# Side-chain chemistry of a minibinder against an acyl carrier protein

A surface that mixes exposed hydrophobic side chains with carboxylates poses a double problem: a binder must cover the nonpolar groups while leaving the charges either solvated or paired. The site considered here, on an acyl carrier protein from an unclassified Brevundimonas, is such a surface.

The target sequence is: MERETIYSEIKEYLVSAFDVPRDLITPEADLVEQLNLDSIDAIDLMVQLKEITGRKIEPDEFRGIRTIDDVLNLAQKKHAQG

The starting design, a three-helix minibinder of 74 residues, is: SSEEEILERIIEIVNRLDLKAAKEVLEEFREKKKELKKAAKAGGGGEEKLRELAEELKEELLDELLRIARDEDQ

A model of the two together, with the target as the first chain:
């Protein structure tokens, strides 16, 4: 799956599920500090990522995520494992 | 910390559950959180109150996930 497709899917989910203003969503955006997501939101996003990639996300991998770029990097990594 | 332990437990259970079941629970709690945020704003609650509510939701989420995981094992 292309990184741009993953980005588009993540962006639309952030807007629709968490009401994140579209203007705030950039690759550099910090999920907590700039997008105001809490830990439950982050887990919700992890489950969405699991659906997109078809791969489970390990706790250690989840702990390393801070920005949208981190989410995209992980998604590409999980997809390449297939 | 106990927060990290709770989150790790939640992640482990979510990875075990059927994807549809996990999504349904998280959608339920997302809507629950939206309702609590509205109530807190209307009542003039501050960031501290919202943090307390978020922590309670996290524990409730873990409890619900444990219940569902138990039912799936039966």

All structures and binding changes described here are computational predictions, not measurements. Each trial edits the baseline, the best design so far, and its edits are carried forward only if they improve on it. Target residues are always identified as such; all others belong to the binder.

## 1. E8P+K33M+L57P

Glu8 in helix 1 forms a salt bridge with target Arg63, Lys33 in helix 2 pairs with target Asp38 and Asp41, and Leu57 in helix 3 grazes target Ile40. With these edits installed, the design is predicted to be an inferior binder. The salt bridges disappear, and neither proline makes a lasting contact. Proline lacks a backbone amide hydrogen, so disturbed helices are a plausible cause.

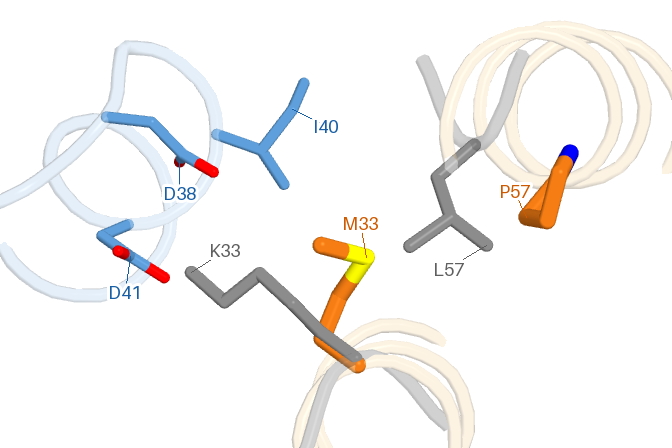
K33M and L57P beside target Asp38, Ile40 and Asp41, with old side chains gray, new ones orange and target residues blue. Only one of the repeated predictions is pictured each time, with dashes for its possible hydrogen bonds; the text goes by what most predictions agree on, which may be fewer bonds.

## 2. L19H+L26N

In helix 2, Leu19 rests against target Glu51, and Leu26 against target Ile43, Asp44 and Val47. The change greatly decreases predicted affinity. No reliable bound arrangement emerges, perhaps because a polar amide makes a poor cover for target Ile43 and Val47, although His19 may contribute.

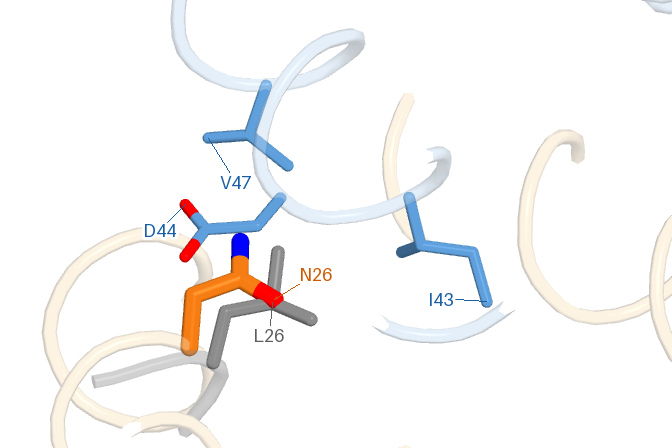
L26N with target Ile43, Asp44 and Val47.

## 3. K33G+A39S

Lys33 bridges target Asp38 and Asp41, while Ala39, further along helix 2, has no persistent partner. Swap in these edits and the design is expected to bind much like the baseline, which stands. Neither new residue engages the target, but Lys37 now pairs with target Asp38 and may compensate.

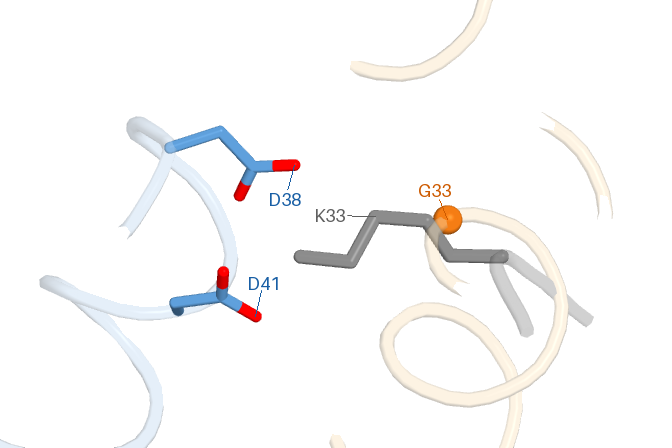
K33G with target Asp38 and Asp41.

## 4. E4M+E8V+I11L

In helix 1, Glu4 makes no lasting contact, Glu8 pairs with target Arg63, and Ile11 touches target Ile43, Met46, Pro59 and Phe62. With these edits installed, the design is a superior binder by prediction and becomes the baseline.

Met4 lies against target Phe62 and Arg63, Val8 against target Pro59, and Leu11 against target Phe62. Leu7 also gains target Ile43 and Phe62. Nonpolar coverage around the aromatic ring appears to outweigh the lost salt bridge, though no single edit can be credited.

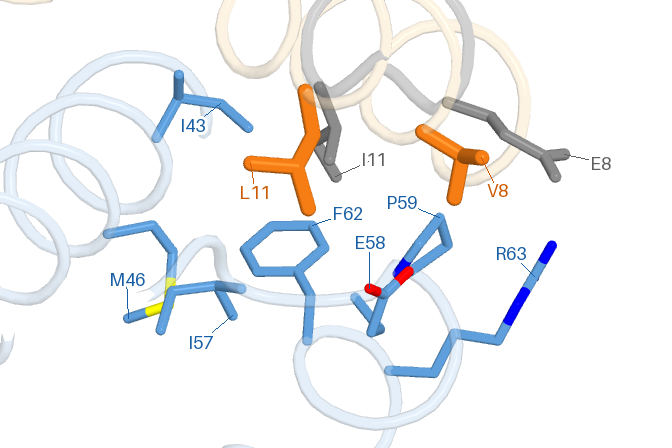
I11L and E8V with target residues including Pro59, Phe62 and Arg63.

## 5. L7I+K23R

Leu7 in helix 1 touches target Ser39, Ile43 and Phe62; Lys23 in helix 2 hydrogen-bonds to target Gln48 and pairs with target Glu51. The change decreases computed affinity. Ile7 keeps the same partners and Arg23 adds target Tyr13, Asp44 and Val47, but Met4, Asn15 and Lys34 lose contacts. The local gains may come at the expense of the wider fit.

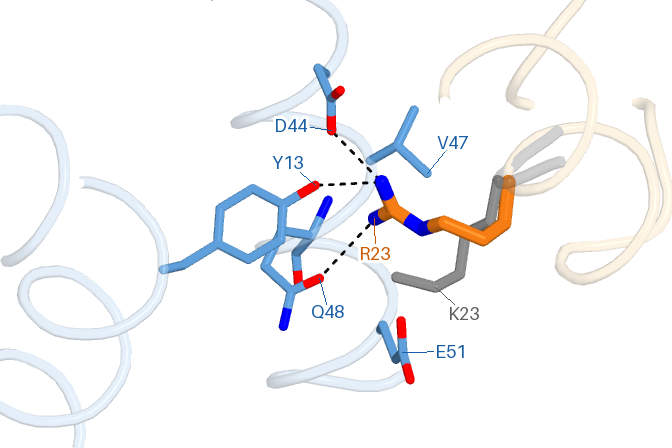
K23R with target Tyr13, Asp44, Val47, Gln48 and Glu51.

## 6. V8D+K33H

Val8 covers target Pro59, and Lys33 pairs with target Asp38 and Asp41. Swap in these edits and the modelled binder ends up weaker. Asp8 restores the salt bridge to target Arg63, and His33 meets target Asp38 and Ile40. However, Met4 and Leu7 both leave target Phe62, again suggesting that covering this ring matters more than the charge pair.

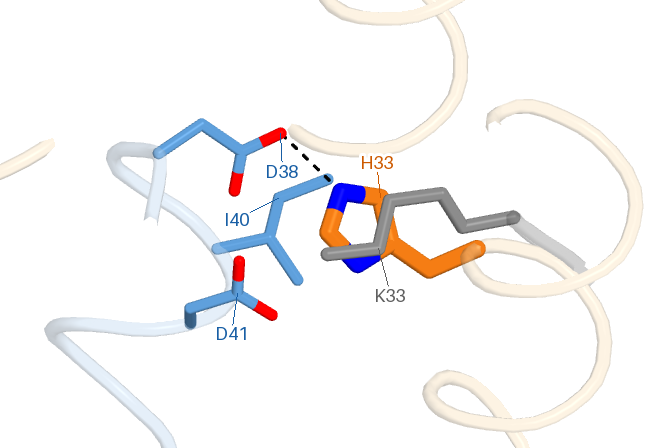
K33H with target Asp38, Ile40 and Asp41.

## 7. A22W+L57I

Ala22 in helix 2 just reaches target Val47, and Leu57 now rests on target Ile40. With these edits installed, the binder is predicted to be far inferior. Trp22 contacts target Ile43 and Val47, while Ile57 disengages and Lys23 loses its hydrogen bond to target Gln48. The bulky indole may crowd its neighbours.

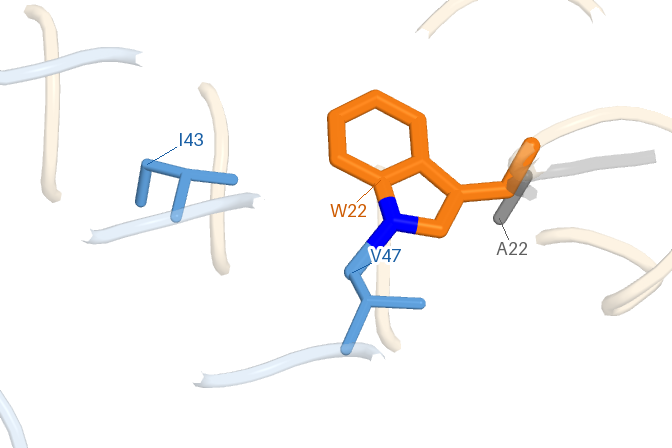
A22W with target Ile43 and Val47.

## 8. V8L+L57W

Val8 and Leu57 contact target Pro59 and Ile40, respectively. The change leaves predicted affinity essentially unaltered and is not retained. Leu8 adds target Phe62, whereas Trp57 only brushes target Ile40. Either both positions tolerate the extra bulk, or a gain offsets a loss.

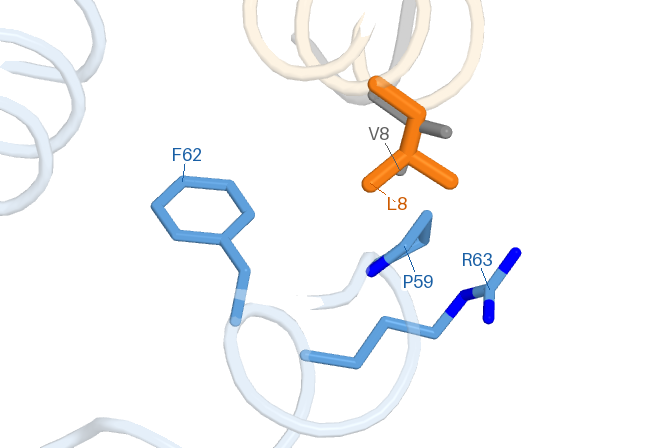
V8L with target Pro59, Phe62 and Arg63.

## 9. L17Y+R30D

The loop residue Leu17 grazes target Lys50. Arg30 in helix 2 hydrogen-bonds to target Tyr13 and the backbone of target Ala17, lies against target Phe18, and pairs with target Asp44. Swap in these edits and the binder is expected to end up far weaker. It can no longer be placed with confidence. Aspartate is short and would probably repel target Asp44, although its effect is not separated from that of Tyr17.

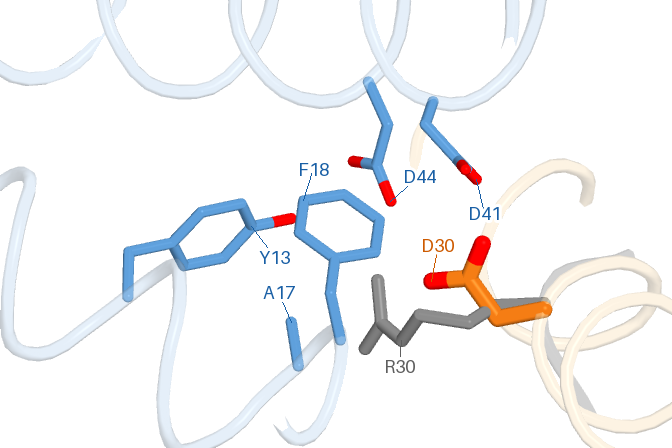
R30D with target Tyr13, Ala17, Phe18, Asp41 and Asp44.

## 10. V14N+L26I+L57K

Val14 in helix 1 touches target Val47, Leu26 touches target Asp44 and Val47, and Leu57 touches target Ile40. With these edits installed, the computed binder is far inferior. Its position on the target becomes uncertain. Placing an amide and a charge against hydrophobic residues is probably costly, and the branching of Ile26 may also fit poorly.

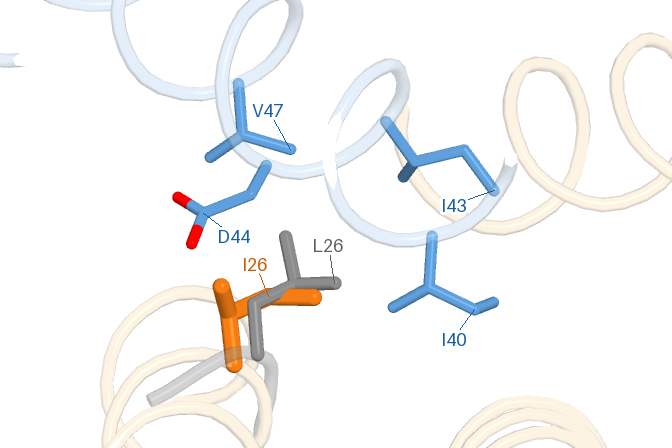
L26I with target Ile40, Ile43, Asp44 and Val47.

## 11. E3D+V8Y+A22V

Glu3 in helix 1 hydrogen-bonds to target Ser39, Val8 covers target Pro59, and Ala22 skims target Val47. The change scarcely alters predicted affinity, so the baseline stands. Tyr8 spans target Pro59, Phe62 and Arg63, and Val22 settles against target Val47. The shorter Asp3 loses the hydrogen bond, and Met4 and Asn15 shed contacts, so gains and losses may cancel.

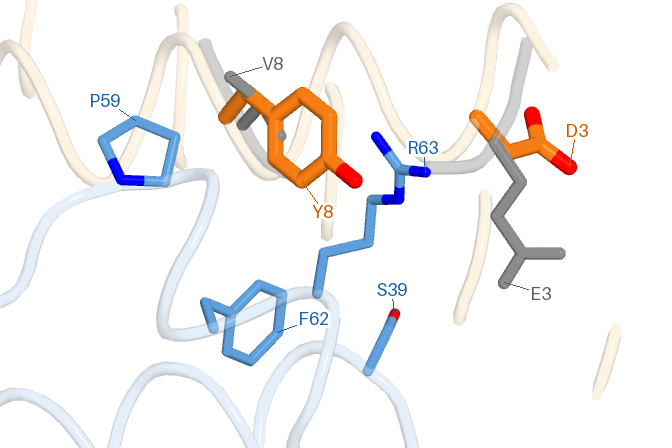
V8Y and E3D with target Ser39, Pro59, Phe62 and Arg63.

## 12. E5K+A22L

Glu5 in helix 1 has no persistent partner, and Ala22 lies at the edge of target Val47. Swap in these edits and predicted binding ends up weaker. Neither new residue holds a contact, and the Asn15 backbone loses its hydrogen bond to target Lys50. That bond also vanishes in trial 11, so the contacts do not explain this result.

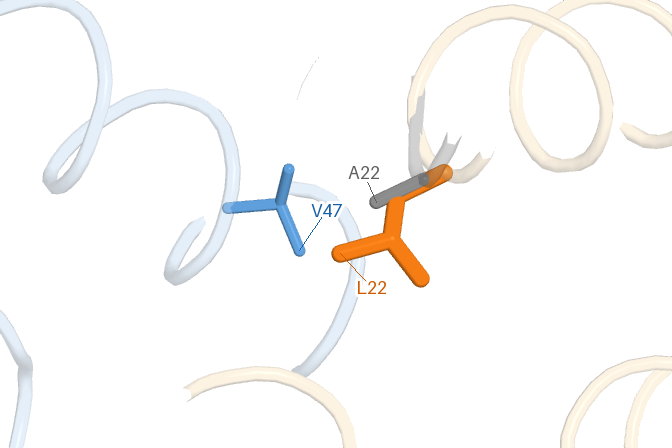
A22L with target Val47.

## 13. L17V+K33G

Leu17 lightly touches target Lys50, and Lys33 pairs with target Asp38 and Asp41. With these edits installed, the design is predicted to be superior and becomes the baseline.

Neither new residue contacts the target steadily. Elsewhere, Lys23 gains target Val47, Phe29 gains target Ile40, and Lys34 bonds to the backbone of target Ala17, while Asn15 and Arg30 lose hydrogen bonds to target Lys50 and Tyr13, respectively. Helix 2 may be seated more favourably. K33G brings no gain in the setting of trial 3, so it cannot be credited alone.

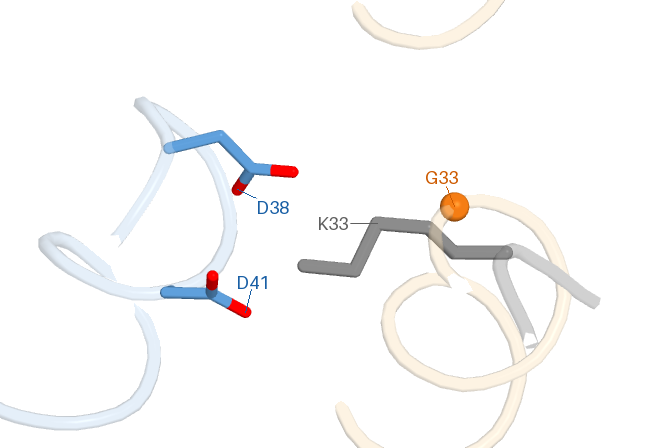
K33G with target Asp38 and Asp41.

## 14. V8A+I10T+G43N

In helix 1, Val8 covers target Pro59 and Ile10 covers target Ile43; Gly43 in helix 2 has no lasting contact. The change sharply decreases modelled affinity. Ala8 only grazes target Pro59 and Arg63, while Thr10 remains against target Ile43. Reduced hydrophobic burial is a likely cause.

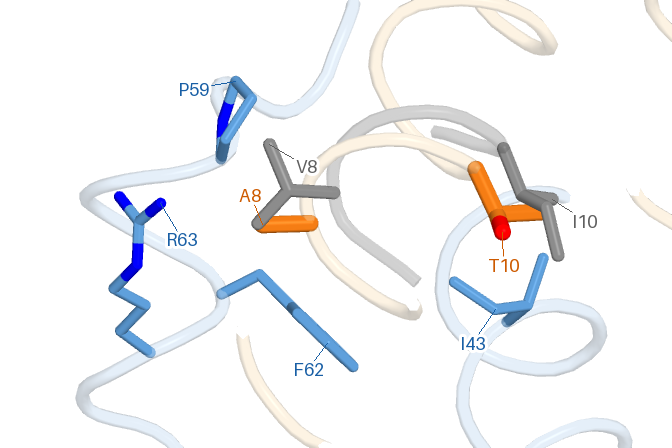
V8A and I10T with target Ile43, Pro59, Phe62 and Arg63.

## 15. V8A+I10T

The same partners of target Pro59 and Ile43 are replaced, now with Gly43 intact. Swap in this pair and the binder ends up far weaker by prediction. The contacts change as in trial 14, and G43N is evidently unnecessary for the loss. Alanine's short reach, threonine's hydroxyl beside a nonpolar surface, or both may be responsible.

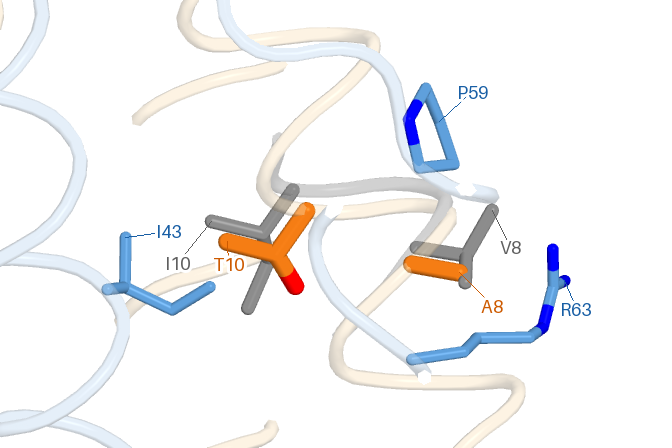
V8A and I10T with target Ile43, Pro59 and Arg63.

## 16. L7M+V14L+L61A

Leu7 touches target Ser39, Ile43 and Phe62, Val14 touches target Val47, and Leu61 in helix 3 touches target Ile40. With these edits installed, the binder is expected to be far inferior. No dependable complex is obtained. All three replacements are nonpolar, which suggests that size and shape matter alongside hydrophobicity.

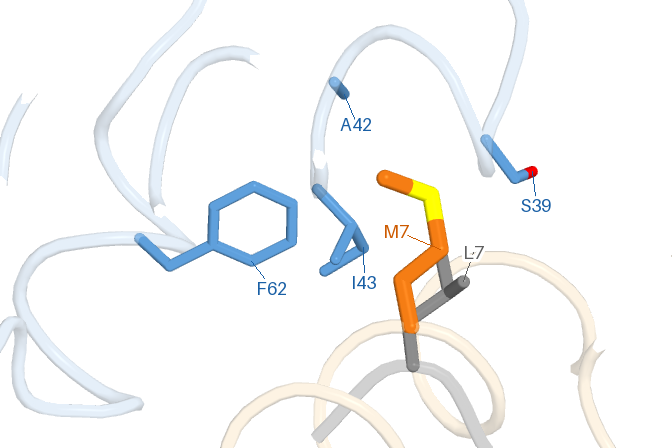
L7M with target Ser39, Ala42, Ile43 and Phe62.

## 17. V8I+L19V+F29L

Val8, Leu19 and the helix 2 residue Phe29 rest on target Pro59, Glu51 and Ile40, respectively. The change decreases predicted affinity. Ile8 and Val19 keep those partners, with Ile8 adding target Arg63, but Leu29 hardly reaches target Ile40, and Leu57 and Lys58 leave it. Uncovering this isoleucine plausibly accounts for the decline.

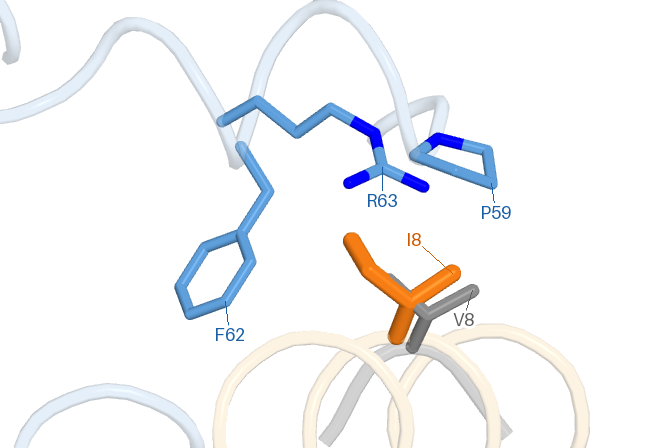
V8I with target Pro59, Phe62 and Arg63.

## 18. L11M+F29A+R30K

Leu11 contacts target Phe62, Phe29 contacts target Ile40, and Arg30 engages target Ala17, Phe18 and Asp44. Swap in these edits and computed binding ends up far weaker. Met11 shifts to target Ile43, Met46 and Ile57, while the small Ala29 still touches target Ile40. Lys30 keeps target Phe18 and Asp44, but neither it nor Lys34 bonds to the backbone of target Ala17. Thinner packing and lost hydrogen bonds may both contribute.

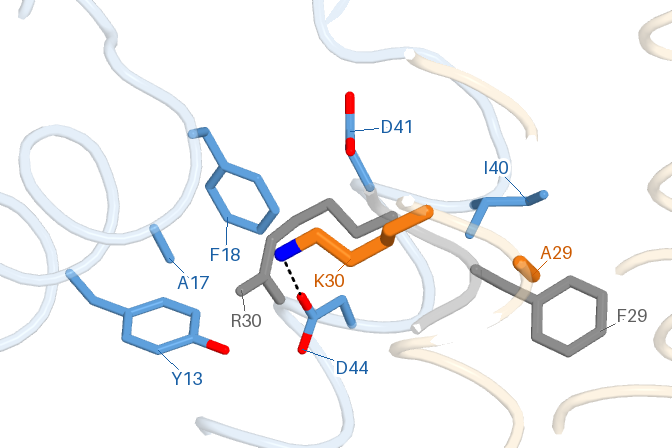
R30K and F29A with target residues including Ala17, Phe18, Ile40 and Asp44.

## The final design and the target's preferences

The best design is that of trial 13, which carries E4M+E8V+I11L+L17V+K33G and is predicted, with a confidently modelled interface, to bind far better than the start.

Its sequence is: SSEMEILVRILEIVNRVDLKAAKEVLEEFREKGKELKKAAKAGGGGEEKLRELAEELKEELLDELLRIARDEDQ

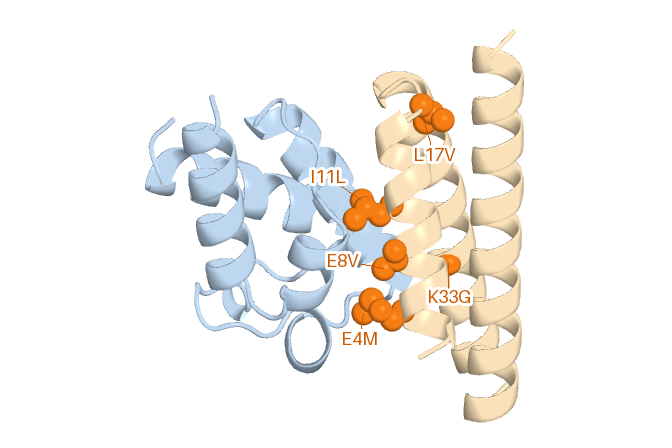
The final complex, with the target pale blue, the binder pale orange and side chains that differ from the start as orange spheres.

The predictions favour a closely fitted nonpolar face on helix 1: Met4, Leu7 and Leu11 around target Phe62, Ile10 on target Ile43, and Val14 on target Val47. Position 8, over target Pro59, suits valine and appears to accept leucine or tyrosine. Leu26 extends this face, while Phe29, Leu57, Lys58 and Leu61 surround target Ile40.

At the acidic rim, they favour long cationic side chains: Lys23, Arg30, Lys34 and Lys37 pair with target Glu51, Asp44, Asp19 and Asp38, respectively. Salt bridges from positions 8 and 33 are dispensable.

Because the edits come in groups, the preference at any one position remains an inference. With that reservation, the predictions argue against helical prolines, polar residues at positions 10, 14 and 26, an acid at 30, large side chains at 22, and smaller ones at 29 and 61.